# Substitutions in a nanobody against a DUF4911 domain-containing protein

The target is a DUF4911 domain-containing protein: MKDKPQTIKATIASGFLDQYIEMLVPALKRKFDVKPGIEGSIFMESGGTDEMLIRFLSNDETAQDIFDFINSKWQFESEPQLIS

The starting nanobody, numbered sequentially along its chain: DVQLVESGGGLVQAGGSLRLSCAASGFTLSDYLMYWGRQAPGKGREWVSGINLDGEYTAYASSVKGRFTISRDNAKNTLYLQMNNLKPEDTALYYCAKDQRVDGKSERYWGQGTQVTVSS

Each effect described here rests on a computed assessment of a predicted structure, not on measurement.

1. We begin by changing the binder's glycine 50 to alanine, in CDR2, where glycine only grazes target Met23. Think of this as a predicted upgrade to binding, and we carry it forward. Ala50 rests against target Gln19, and binder Tyr57 now reaches target Met23. The added methyl probably fills a small gap beside the target's helix.

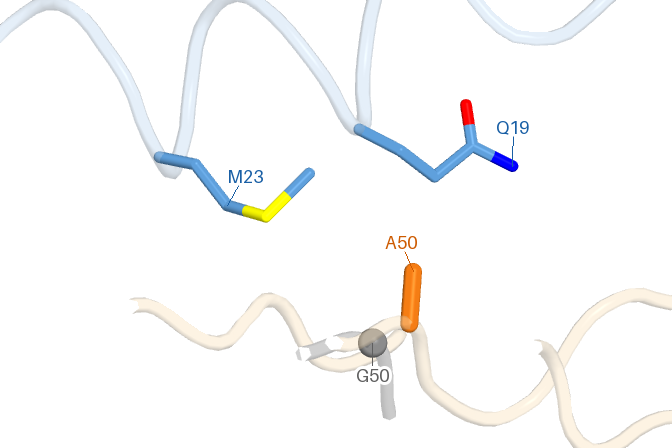
Glycine 50 to alanine, with the old residue gray, the new one orange and target Gln19 and Met23 blue. Only one of the repeated predictions is pictured each time, with dashes for its possible hydrogen bonds; the text follows the consensus of the predictions, so the two can differ.

2. Next come asparagine 52 to tryptophan and lysine 105 to serine. The asparagine, in CDR2, hydrogen-bonds to the target's Lys73 backbone and touches Trp74; the lysine, in CDR3, meets target Gly47. In predicted binding, this candidate is far inferior to the best design so far. It has no reliable placement, so contacts cannot tell us which substitution is responsible.

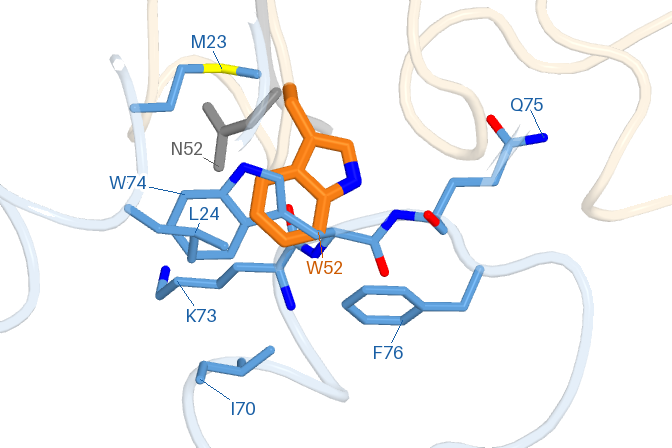
Asparagine 52 to tryptophan, overlaid on the earlier pose near target Met23, Lys73 and Trp74.

3. Now take leucine 53 to isoleucine. This CDR2 leucine lies across target Lys73, Trp74 and Gln75, bonding backbone to backbone with Lys73. Predicted binding deteriorates sharply, and no convincing complex emerges. Both side chains are hydrophobic and equal in size, so branching next to the backbone may be the problem.

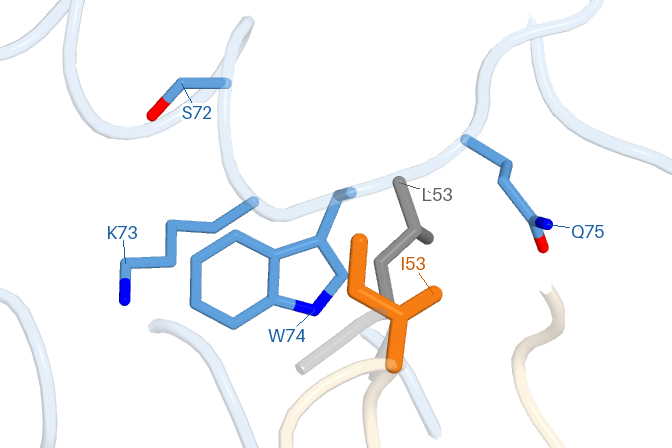
Leucine 53 to isoleucine, beside target Lys73, Trp74 and Gln75.

4. In CDR1, we change aspartate 31 to serine, where the aspartate just brushes target Gln75. Think of this as neutral for predicted binding; we keep the aspartate. Serine makes the same glancing contact, suggesting a peripheral position.

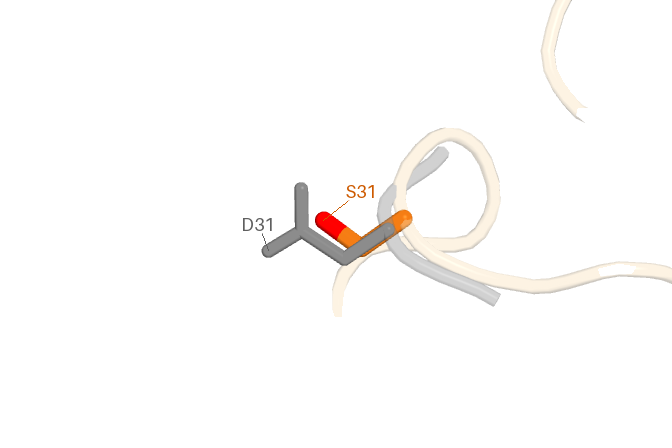
Aspartate 31 to serine, with no target residue close enough to draw.

5. This candidate combines alanine 59 to lysine with aspartate 99 to methionine. The alanine, in CDR2, touches target Gln19 and Glu22; the aspartate, in CDR3, touches target Ala13 near Glu77. The pair is expected to bind far less well than the best design so far. Its position on the target is uncertain. Lysine might crowd the helix, but neither substitution is tested alone.

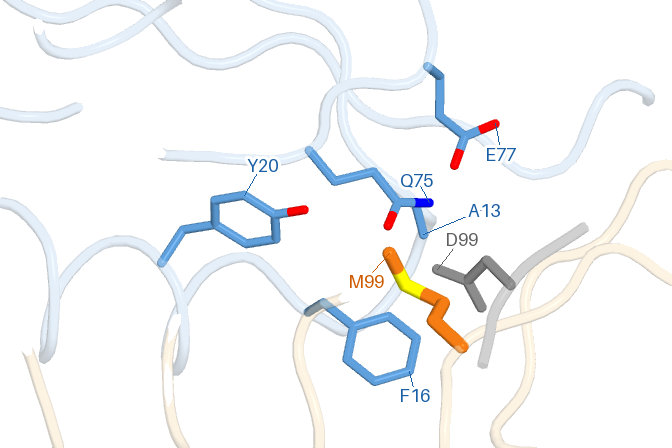
Aspartate 99 to methionine, near target Ala13, Phe16 and Glu77.

6. Asparagine 52 to tryptophan returns, now with arginine 108 to leucine in CDR3. The asparagine holds target Lys73 and Trp74, while the arginine leans on target Phe16. Modelled binding falls steeply, with no dependable pose. Tryptophan is the common factor with candidate 2, so its bulk is a plausible, though unisolated, cause.

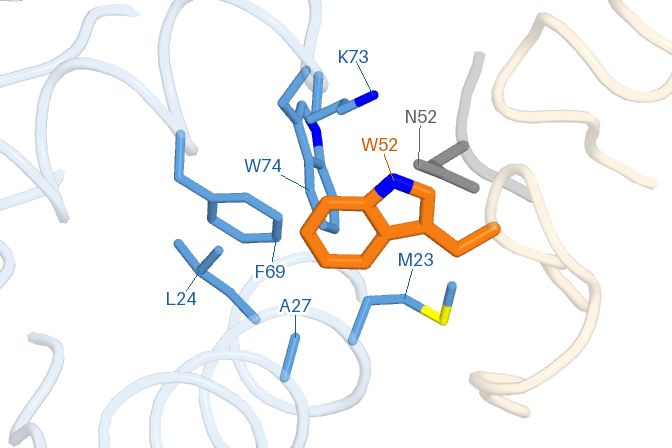
Asparagine 52 to tryptophan, near target Phe69, Lys73 and Trp74.

7. Consider aspartate 99 to isoleucine. The aspartate sits on target Ala13, close to the like charge of Glu77. Think of this as a large predicted upgrade, which we keep. Ile99 contacts target Ala13 and Phe16, and its backbone hydrogen-bonds to Gln75. It probably relieves repulsion while supplying a shape that suits this nonpolar patch.

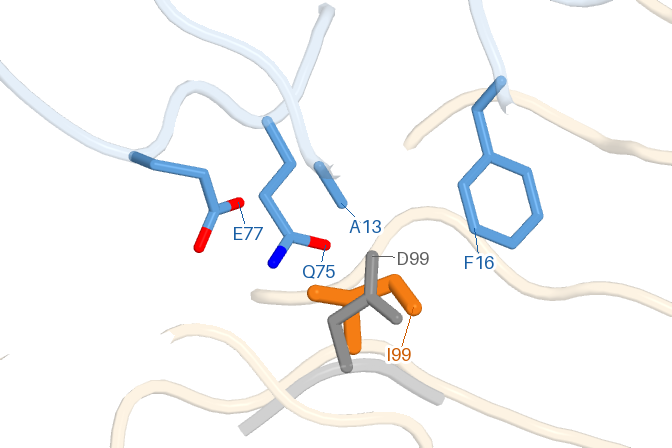
Aspartate 99 to isoleucine, with target Ala13, Phe16, Gln75 and Glu77.

8. We follow with isoleucine 99 to leucine, starting from those contacts with target Ala13, Phe16 and Gln75. In computed binding, the candidate is far inferior to the best design so far. Leucine keeps both nonpolar contacts but loses the Gln75 bond, and the binder's backbone bonds to target Lys73 and Gly47 disappear too. Shape seems to matter beyond hydrophobicity.

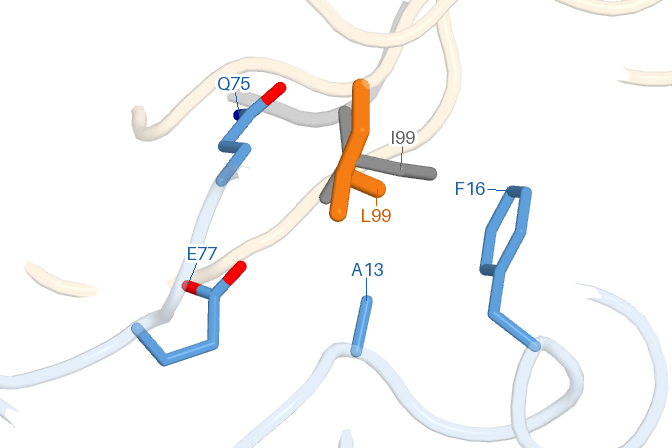
Isoleucine 99 to leucine, with target Ala13, Phe16 and Gln75.

9. Next is leucine 53 to aspartate, replacing the side chain that covers target Lys73 through Gln75. Predicted binding deteriorates greatly, and the binder cannot be placed with confidence. The nearby lysine's positive charge apparently cannot compensate for losing leucine's fit.

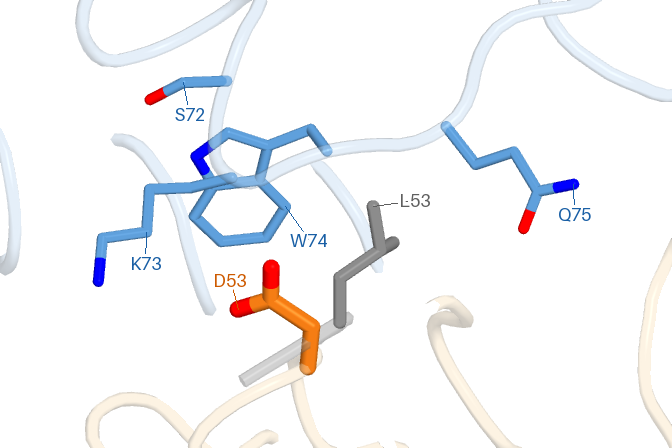
Leucine 53 to aspartate, beside target Ser72 through Gln75.

10. We turn to tyrosine 57 to aspartate, in CDR2. The ring nestles among target Met23, Ala27, Phe69 and Trp74. Think of this as a downgrade to modelled binding. Aspartate gains a salt bridge to target Arg30 but gives up Met23 and Phe69, suggesting that covering this hydrophobic surface is worth more than a charge pair.

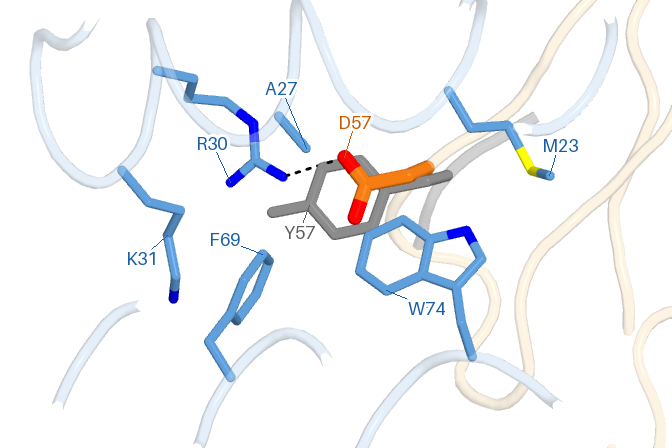
Tyrosine 57 to aspartate, among target Met23, Arg30, Phe69 and Trp74.

11. Here we pair tyrosine 32 to phenylalanine with isoleucine 99 to arginine. The CDR1 tyrosine skims target Gln75; the isoleucine engages target Ala13, Phe16 and Gln75. Predicted binding is far inferior to that of the best design so far. Phe32 remains marginal, while Arg99 trades isoleucine's contacts for a salt bridge to target Glu77. That trade is the likelier cause, though it is not isolated.

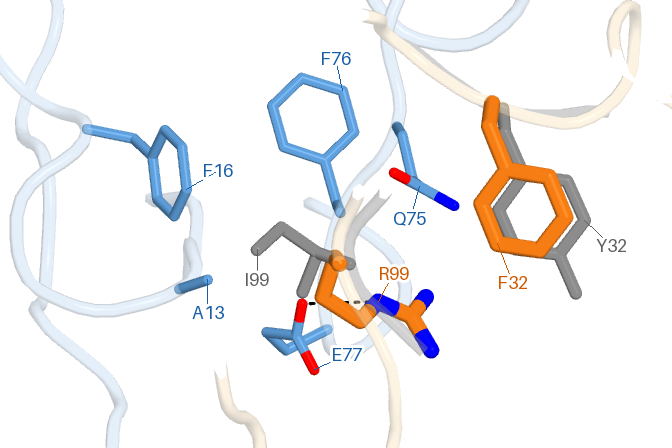
Isoleucine 99 to arginine and tyrosine 32 to phenylalanine, with target Phe16, Gln75 and Glu77.

12. Now aspartate 31 to tyrosine accompanies leucine 53 to threonine. The aspartate scarcely reaches target Gln75, whereas the leucine spans target Lys73 through Gln75. Computed binding drops sharply, leaving no trustworthy pose. Threonine branches like isoleucine, so candidate 3 points toward position 53, although the tyrosine may contribute.

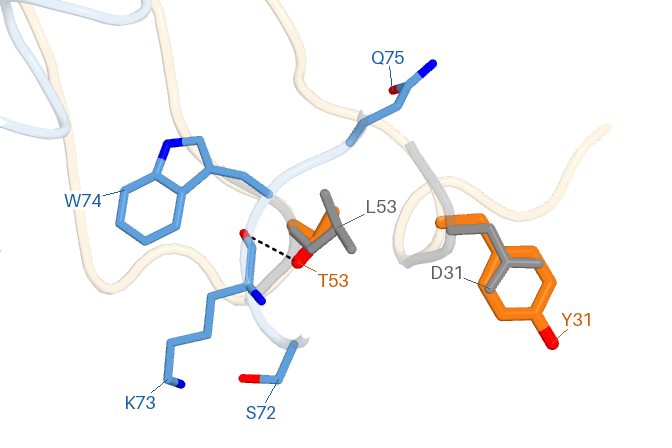
Leucine 53 to threonine and aspartate 31 to tyrosine, with target Ser72 through Gln75.

13. Take leucine 33 to valine with arginine 108 to valine. The CDR1 leucine touches target Tyr20, Met23, Trp74 and Gln75; the arginine touches target Phe16 and hydrogen-bonds to the Ser14 backbone. Think of the pair as a predicted upgrade, and both go forward. Val33 retains target Trp74 and Gln75, including its backbone bond to Gln75, and Val108 retains target Phe16. Binder Ala50 gains target Met23. Smaller side chains may let the surfaces settle together, but neither earns the credit alone.

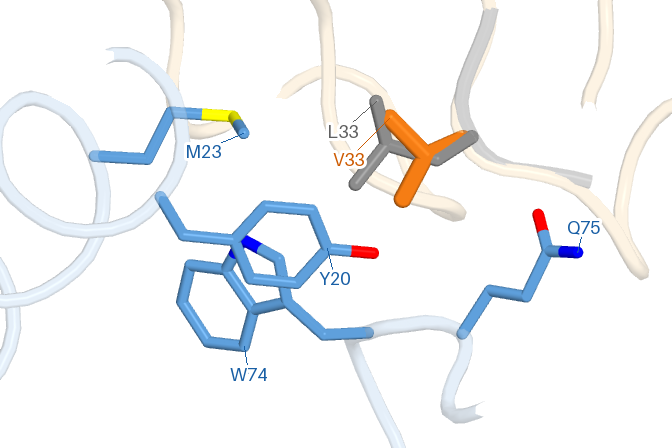
Leucine 33 to valine, with target Tyr20, Met23, Trp74 and Gln75.

14. In CDR2, we combine alanine 50 to glycine with aspartate 54 to phenylalanine. The alanine meets target Gln19 and Met23, and the aspartate forms a salt bridge with target Lys73. The candidate is expected to bind less well than the best design so far. Gly50 hardly reaches target Met23, and Phe54 only brushes target Ser72. Candidate 1 suggests the methyl matters; the lost charge may too.

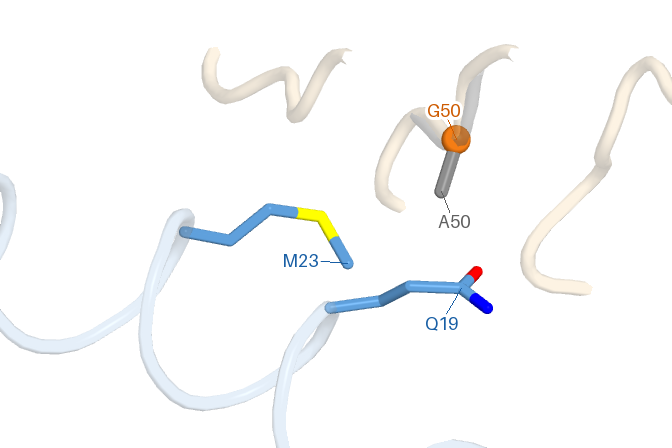
Alanine 50 to glycine, beside target Gln19 and Met23.

15. Next is serine 106 to histidine, in CDR3. Serine hydrogen-bonds to target Glu77 and, backbone to backbone, to Gly47. Predicted binding deteriorates. Histidine preserves both bonds and adds contact with target Thr49, so the contacts do not explain the decline.

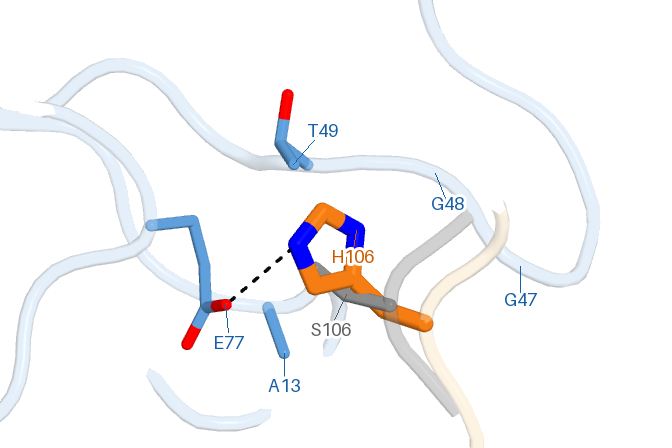
Serine 106 to histidine, with target Gly47, Thr49 and Glu77.

16. Tyrosine 57 to aspartate now joins isoleucine 99 to proline. The tyrosine covers target Met23, Ala27, Phe69 and Trp74; the isoleucine covers target Ala13 and Phe16. Think of this as a computed downgrade to binding. Asp57 again exchanges packing for target Arg30, while Pro99 touches only target Gln75 and lacks the amide hydrogen to bond with it. Both may contribute.

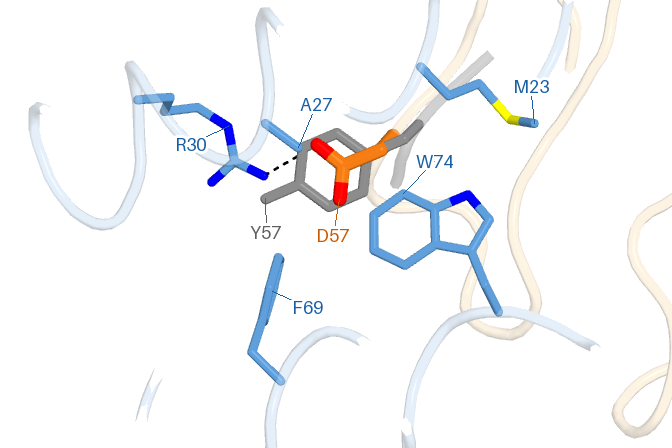
Tyrosine 57 to aspartate, with target Ala27, Arg30 and Trp74.

17. We change tyrosine 35 to valine, in CDR1, where the ring lies against target Phe16. In predicted binding, this is far inferior to the best design so far. Valine still touches Phe16, but binder Tyr57 loses target Met23. The ring may support the surrounding interface, though these modest changes hardly explain so large a loss.

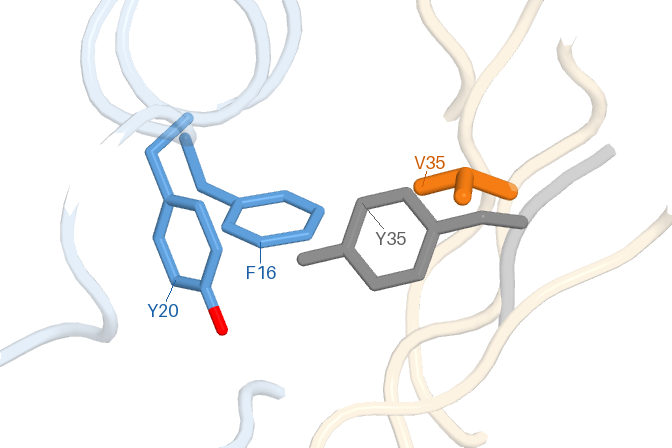
Tyrosine 35 to valine, near target Phe16 and Tyr20.

The best design overall is candidate 13, which carries Val33, Ala50, Ile99 and Val108 and is predicted to bind far better than the start.

Its sequence: DVQLVESGGGLVQAGGSLRLSCAASGFTLSDYVMYWGRQAPGKGREWVSAINLDGEYTAYASSVKGRFTISRDNAKNTLYLQMNNLKPEDTALYYCAKIQRVDGKSEVYWGQGTQVTVSS

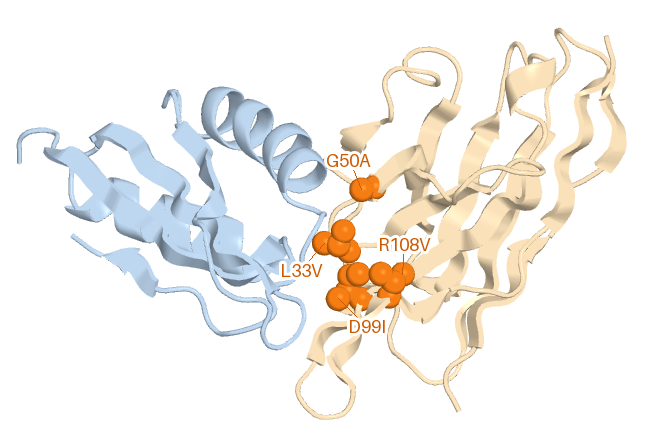
The final complex, with the target pale blue, the binder pale orange and side chains that differ from the start as orange spheres.

So what does this target want? The predictions favor closely fitted nonpolar contacts in two areas. Around target Ala13 and Phe16, they favor isoleucine at binder position 99 and tyrosine at 35. Along the target's Gln19 to Ala27 stretch and around Trp74, they favor binder Ala50, aromatic Tyr57 and Leu53, with small, polar Asn52 bonding to the target's backbone. Valines at 33 and 108 are favored as a pair, and serine is preferred to histidine at 106.

The predictions argue against trading packing for salt bridges at 57 or 99, and less certainly against bulk at 52. They also warn against treating leucine and isoleucine as interchangeable: position 53 favors leucine, and position 99 favors isoleucine.